Side-chain changes in a nanobody against a Holliday junction resolvase

Target, a Holliday junction resolvase: MTNFTEITLAMDLSLSSPGFAVLAVCIDNGERKPIILEKSHVKTNPKHSHGARIADIADEIARLMTIYLPQHLVREKGFSRFPAVTQTLFKIVGISDYMAYIHADATVAEISPTSVKKTVAGSGKASKQDVQDAVIRILQIEQADYFANDDESDAAACGIAYLLGKGLIAS

Starting nanobody: QVQLVESGGGLVQSGDSLRLSCTASGRISNFVDLGWYRQAPGKRRELVADIFMTGDINYADSVKGRFTISRDNTKDTVYLQMNSLKPEDTAVYYCNAISVREKTIYWGKGTQVTVSS

The site comprised the target's N-terminal loop, strand residues Ile35 to Lys39, a helix bearing Ile67 and Tyr68, and the loop from Gln140 to Tyr146. The binder's CDR3 began paired with the N-terminal loop, backbone to backbone, while its CDR1 and CDR2 touched the helix. Numbering is sequential along each chain, not by an antibody scheme, and all mutations are in the binder. Every structure and binding change here was computed, not observed.

1. With p.Lys103Arg/p.Thr104Val, predicted binding was essentially unchanged. Arg103 kept the backbone hydrogen bond to target Phe4 and also reached target Gln71. Val104 still touched target Met1 but lacked the hydroxyl that had bonded to target Asn3. The starting design remained the running best.

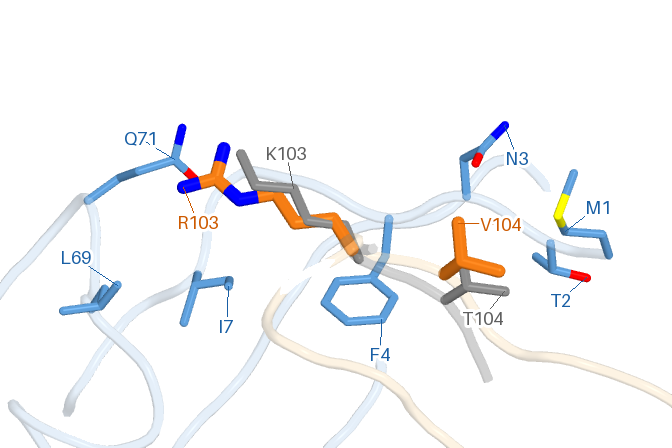
The p.Lys103Arg/p.Thr104Val pair near target Met1, Asn3, Phe4 and Gln71, with old side chains gray, new ones orange and target residues blue. Only one of the repeated predictions is pictured each time, with dashes for its possible hydrogen bonds; the discussion ignores those that don't recur across predictions.

2. The calculation favored p.Val32Ile/p.Tyr59Asp, which became the running best. The larger Ile32 stayed against target Tyr68. Position 59 traded a glancing contact with target Asp145 for a backbone hydrogen bond to target Gln143, while binder Met53 left target Ile67. Neither mutation could be credited alone.

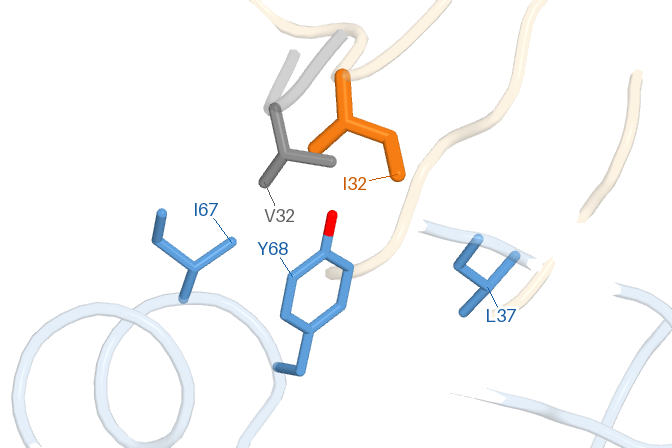
The p.Val32Ile mutation beside target Leu37, Ile67 and Tyr68.

3. The pair p.Leu34Gly/p.Lys103Leu was predicted to impair binding greatly and was dropped. No reliable complex emerged. Lys103 had lain against target Phe4, whereas Leu34 had no stable target contact. Glycine there may have weakened the nanobody's own core.

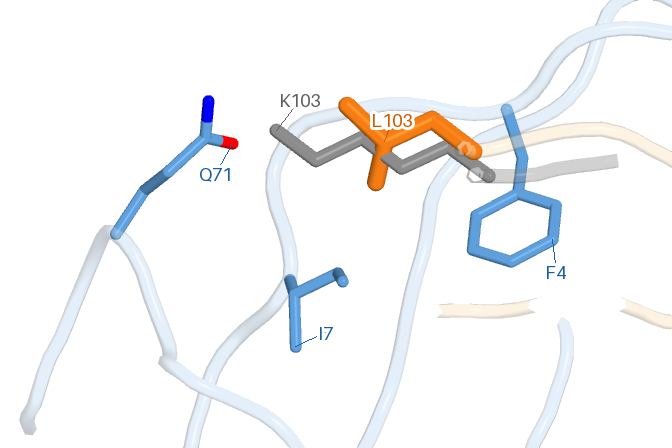
The p.Lys103Leu mutation near target Phe4, Ile7 and Gln71.

4. Next, p.Lys103Arg/p.Thr104Ser was disfavored by the calculation and discarded. Both positions kept their contacts, including the bond to target Asn3. Elsewhere, binder Glu46, Asn58 and Trp107 lost target Glu142, Tyr146 and Thr2, respectively. Serine lacks threonine's branching methyl and may have held the strand less firmly.

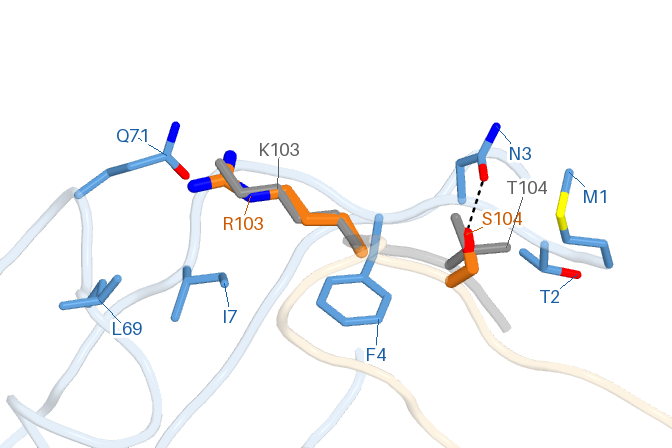
The p.Lys103Arg/p.Thr104Ser pair near target Met1, Asn3 and Phe4.

5. For p.Thr104Asn/p.Tyr106Trp, the prediction was severely impaired binding, so the running best stood. Both original residues had touched target Met1. Asparagine's poor fit to strands or tryptophan's bulk might have mattered, but the complex was too uncertain to tell.

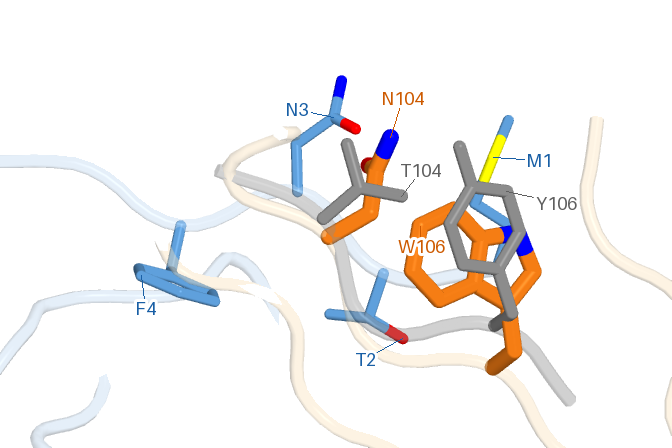
The p.Thr104Asn/p.Tyr106Trp pair beside target Met1 through Phe4.

6. The combination p.Asp33Arg/p.Asp59Tyr/p.Lys103Arg was predicted to improve binding and became the running best. Arg33 brushed target Ile36, where aspartate had made no lasting contact. Positions 59 and 103 kept their backbone bonds. Binder Asn58 gained a hydrogen bond to target Lys39, and binder Ile105 reached target Ile35. Binder Trp107 lost target Thr2, and binder Glu46 left target Glu142, perhaps easing repulsion.

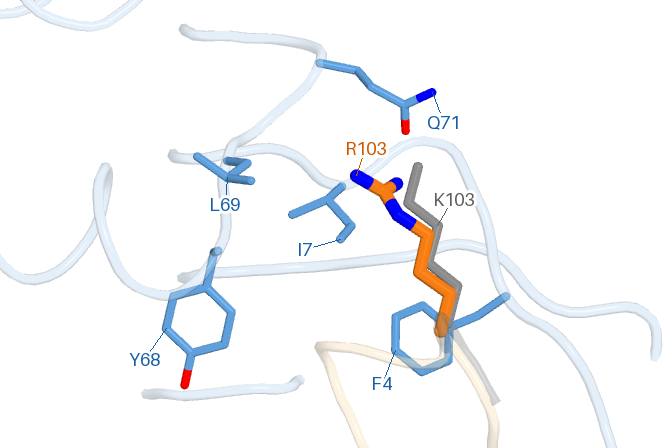
The p.Lys103Arg mutation near target Phe4, Ile7 and Gln71.

7. The calculation strongly disfavored p.Ser99Thr/p.Ile105Leu/p.Tyr106Asp, and it was set aside with no dependable placement. Ser99 had grazed target Phe4, Ile105 had rested against target Phe4 and Ile35, and Tyr106 had covered target Met1. A charge beside that nonpolar methionine was one plausible liability.

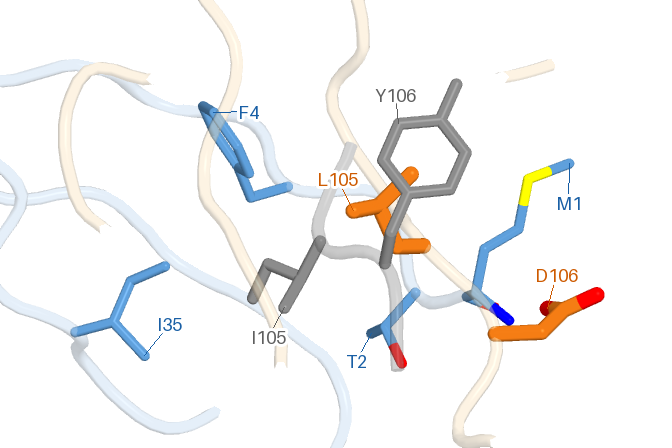
The p.Ile105Leu/p.Tyr106Asp mutations overlaid on the earlier design's pose, near target Met1, Phe4 and Ile35.

8. With p.Arg103Tyr/p.Ile105Met, predicted binding was badly impaired, and neither mutation was kept. The original residues had supplied backbone bonds to target Phe4 and Thr2. Side chains can influence such pairing through their shape, but no trustworthy arrangement remained to inspect.

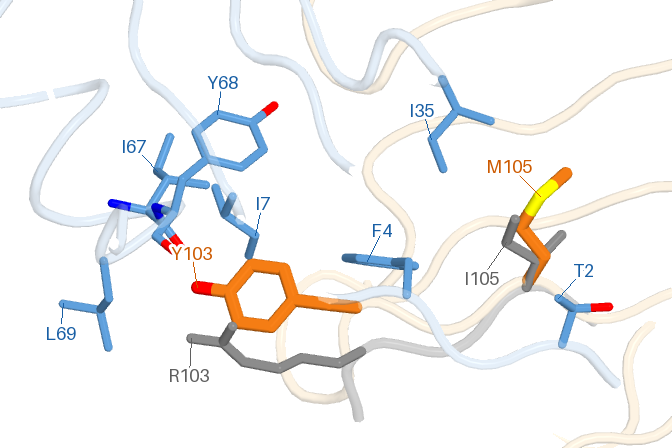
The p.Arg103Tyr/p.Ile105Met pair overlaid on the earlier design's pose, near target Thr2, Phe4 and Ile35.

9. The pair p.Ile98Leu/p.Ser99His was heavily disfavored by the calculation and dropped. Leu98 still touched target Phe4 and Leu37, but His99 lost serine's slight contact with that phenylalanine. Binder Ile32 and Phe52 left target Leu37, and binder Asn58 lost its bond to target Lys39. Altered CDR3 shape may have displaced the neighboring loops.

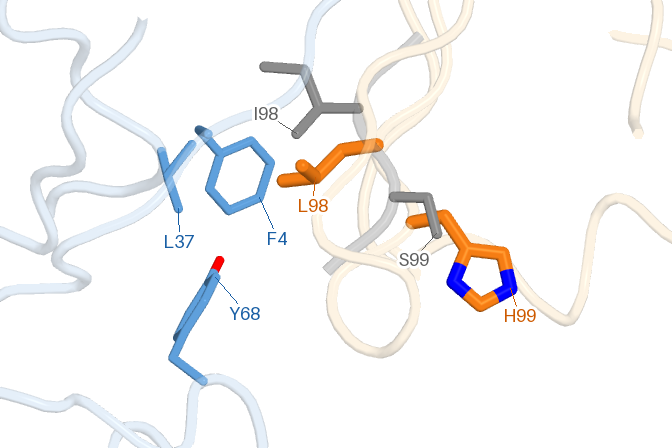
The p.Ile98Leu/p.Ser99His pair near target Phe4, Leu37 and Tyr68.

10. Introducing p.Arg103Ile/p.Ile105Tyr was predicted to impair binding sharply, leaving the running best unchanged. The binder could not be placed with confidence. Tyrosine may have been too large for the space Ile105 occupied by target Phe4 and Ile35, although arginine's removal could also have been responsible.

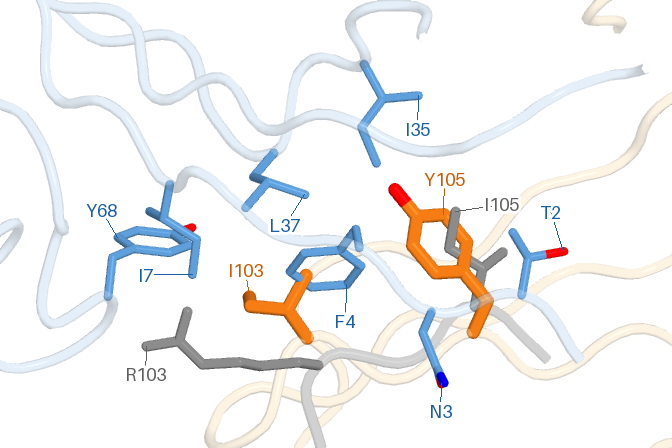
The p.Arg103Ile/p.Ile105Tyr pair overlaid on the earlier design's pose, near target Phe4, Ile7 and Ile35.

11. The calculation strongly disfavored p.Phe52Met/p.Arg103Pro, which was discarded without a credible complex. Phe52 had lain across target Leu37 and Glu38. Proline lacks an amide hydrogen and restricts the backbone, so it may have disrupted the pairing with target Phe4.

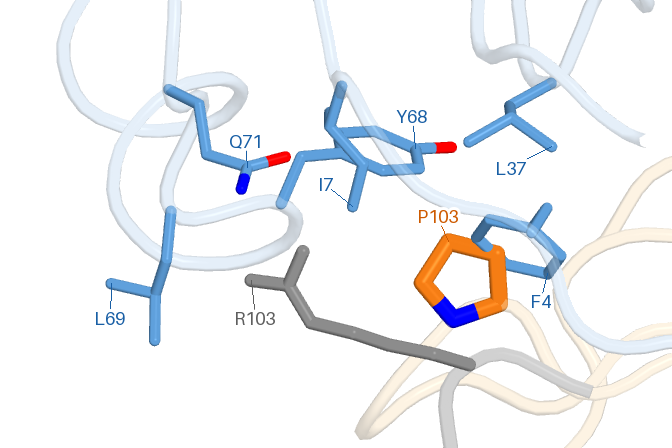
The p.Arg103Pro mutation overlaid on the earlier design's pose, near target Phe4 and Ile7.

12. For p.Tyr59Leu/p.Tyr106Leu, a large impairment of binding was predicted, and both tyrosines stayed. The leucines preserved the backbone bond to target Gln143 and the contact with target Met1. However, binder Phe52, Asn58 and Thr104 lost target Leu37, Lys39 and Asn3, respectively. The local contacts did not explain these wider losses.

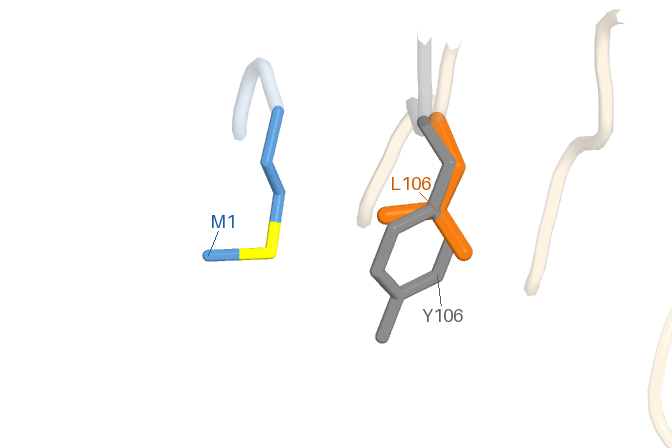
The p.Tyr106Leu mutation beside target Met1.

13. The pair p.Ile32Val/p.Thr104Val was strongly favored by the calculation and became the running best. Val32 kept target Tyr68 but released target Leu37, while Val104 kept target Met1 and gave up the bond to target Asn3. Binder Arg33 now hydrogen-bonded to the backbone of target Ile36, binder Asp50 bonded to target Tyr146, and binder Ile105 lay against target Thr2. The whole interface may have settled more closely. Val104 had brought no net gain in step 1, so context or the accompanying mutation probably mattered.

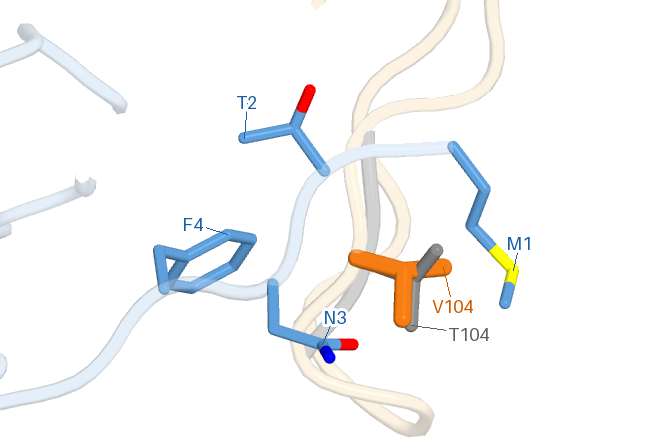
The p.Thr104Val mutation beside target Met1 through Phe4.

14. With p.Met53Arg/p.Asp56Asn, binding was predicted to be impaired, and the pair was dropped. Arg53 only skimmed target Ile67, a nonpolar partner that methionine had met more fully. Neutral Asn56 lost aspartate's salt bridge to target Lys39. Either loss could have contributed.

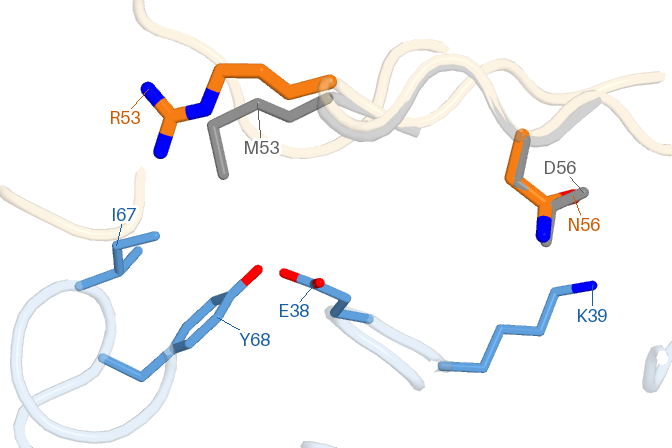
The p.Met53Arg/p.Asp56Asn pair near target Lys39 and Ile67.

15. The calculation heavily disfavored p.Arg103Ile/p.Ile105Leu, so the running best held. No convincing bound arrangement was found. Arg103 had extended along target Phe4 and Ile7, a reach that the shorter isoleucine might have lacked, and Ile105 had nestled among target Thr2, Phe4 and Ile35.

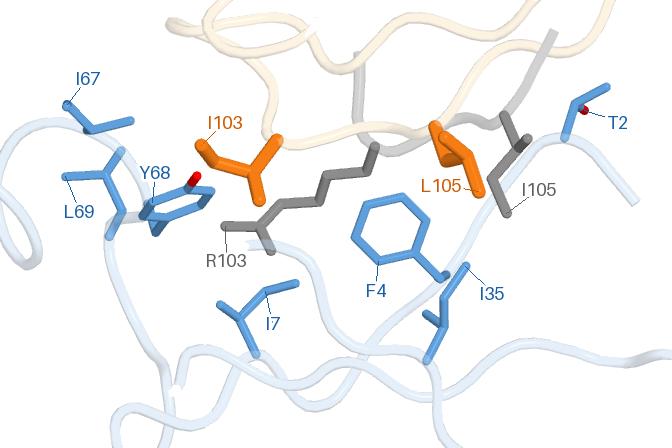
The p.Arg103Ile/p.Ile105Leu pair near target Thr2, Phe4, Ile7 and Ile35.

16. The combination p.Thr54Ser/p.Asn58Ser/p.Ile105Leu was predicted to impair binding and was not kept. The shortened side chains at 54 and 58 lost target Glu38 and Lys39, respectively, and binder Met53 left target Ile67. Leu105 kept its backbone bond to target Thr2 but lost the packing there. Since a complex still formed, Leu105 alone probably did not explain steps 7 and 15.

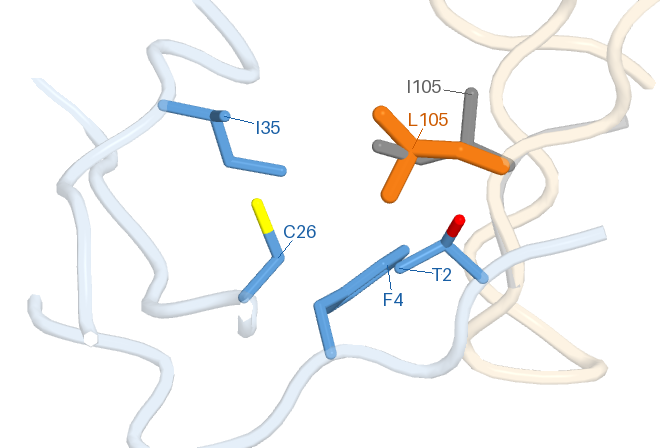
The p.Ile105Leu mutation near target Thr2, Phe4 and Ile35.

17. The pair p.Ile98Thr/p.Val104Thr was greatly disfavored by the calculation and discarded. Smaller, polar Thr98 kept target Phe4 but lost target Leu37. Thr104 restored the bond to target Asn3, yet binder Arg33, Arg103 and Ile105 lost their bond to target Ile36 and packing with target Ile7 and Thr2, respectively. One recovered hydrogen bond apparently could not compensate.

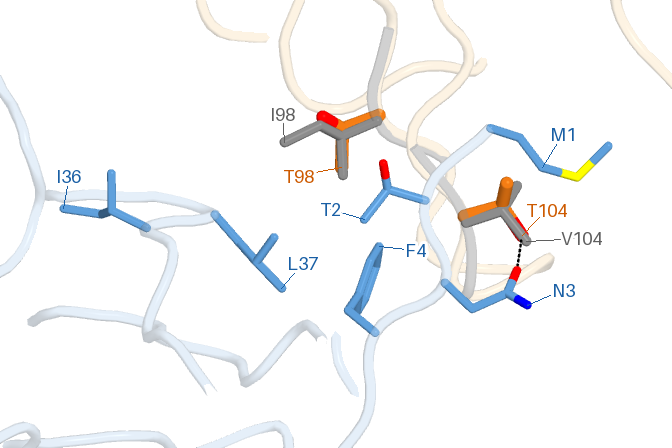
The p.Ile98Thr/p.Val104Thr pair near target Asn3, Phe4 and Leu37.

18. For p.Val32Met/p.Arg33Lys, the calculation predicted markedly impaired binding, and the pair was dropped. Met32 still met target Tyr68, but Lys33 lost arginine's bond to the backbone of target Ile36, suggesting that positive charge alone was insufficient. Binder Asp50 lost target Tyr146, binder Phe52 left target Leu37 and Glu38, and binder Glu46 approached the like-charged target Glu142.

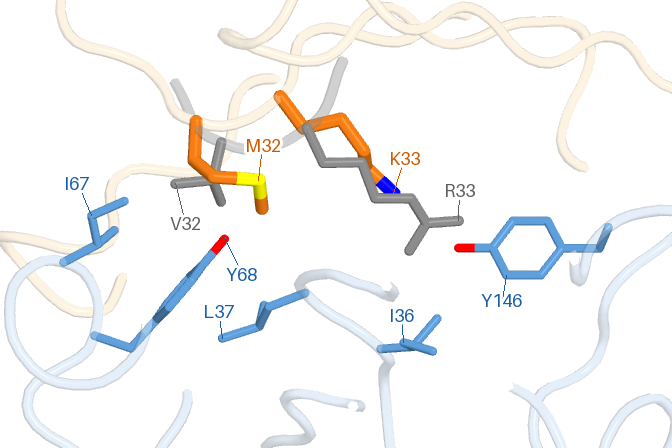
The p.Val32Met/p.Arg33Lys pair near target Ile36, Leu37 and Tyr68.

The overall best came from step 13. It differed from the start by p.Asp33Arg/p.Lys103Arg/p.Thr104Val and was predicted to bind far better, with a confidently modelled interface.

Final nanobody: QVQLVESGGGLVQSGDSLRLSCTASGRISNFVRLGWYRQAPGKRRELVADIFMTGDINYADSVKGRFTISRDNTKDTVYLQMNSLKPEDTAVYYCNAISVRERVIYWGKGTQVTVSS

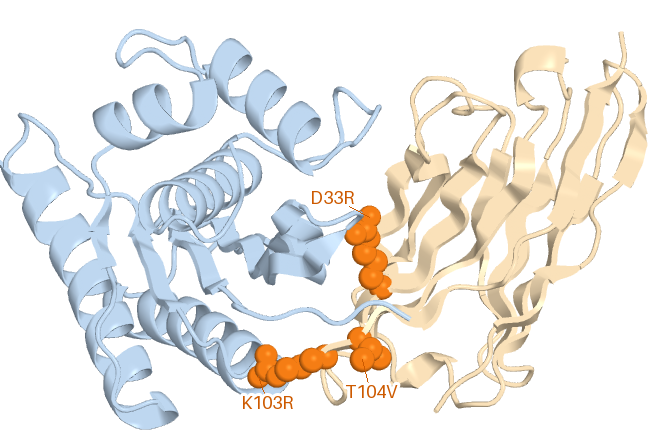
The final complex, with the target pale blue, the binder pale orange and side chains that differ from the start as orange spheres.

Because mutations always came in groups, the preferences at single positions remain inferences. The predictions favored a CDR3 paired through binder positions 103 and 105 with the backbone of target Phe4 and Thr2. This went with a long, basic side chain at 103, branched nonpolar Ile98, Val104 and Ile105 against target Met1, Phe4, Ile35 and Leu37, and an aromatic Tyr106 over target Met1. Binder Val32, Val100 and Met53 supplied nonpolar cover for target Ile67 and Tyr68, while binder Phe52 lay along the target strand.

Among polar contacts, the predictions favored binder Arg33 reaching the backbone of target Ile36, binder Asp56 and Asn58 meeting target Lys39, and binder Asp50 bonding to target Tyr146. A bond to target Asn3 appeared dispensable. They disfavored combinations that put nonpolar or aromatic residues at 103, replaced Ile98, Ile105 or Tyr106, or removed the CDR2 partners of target Lys39.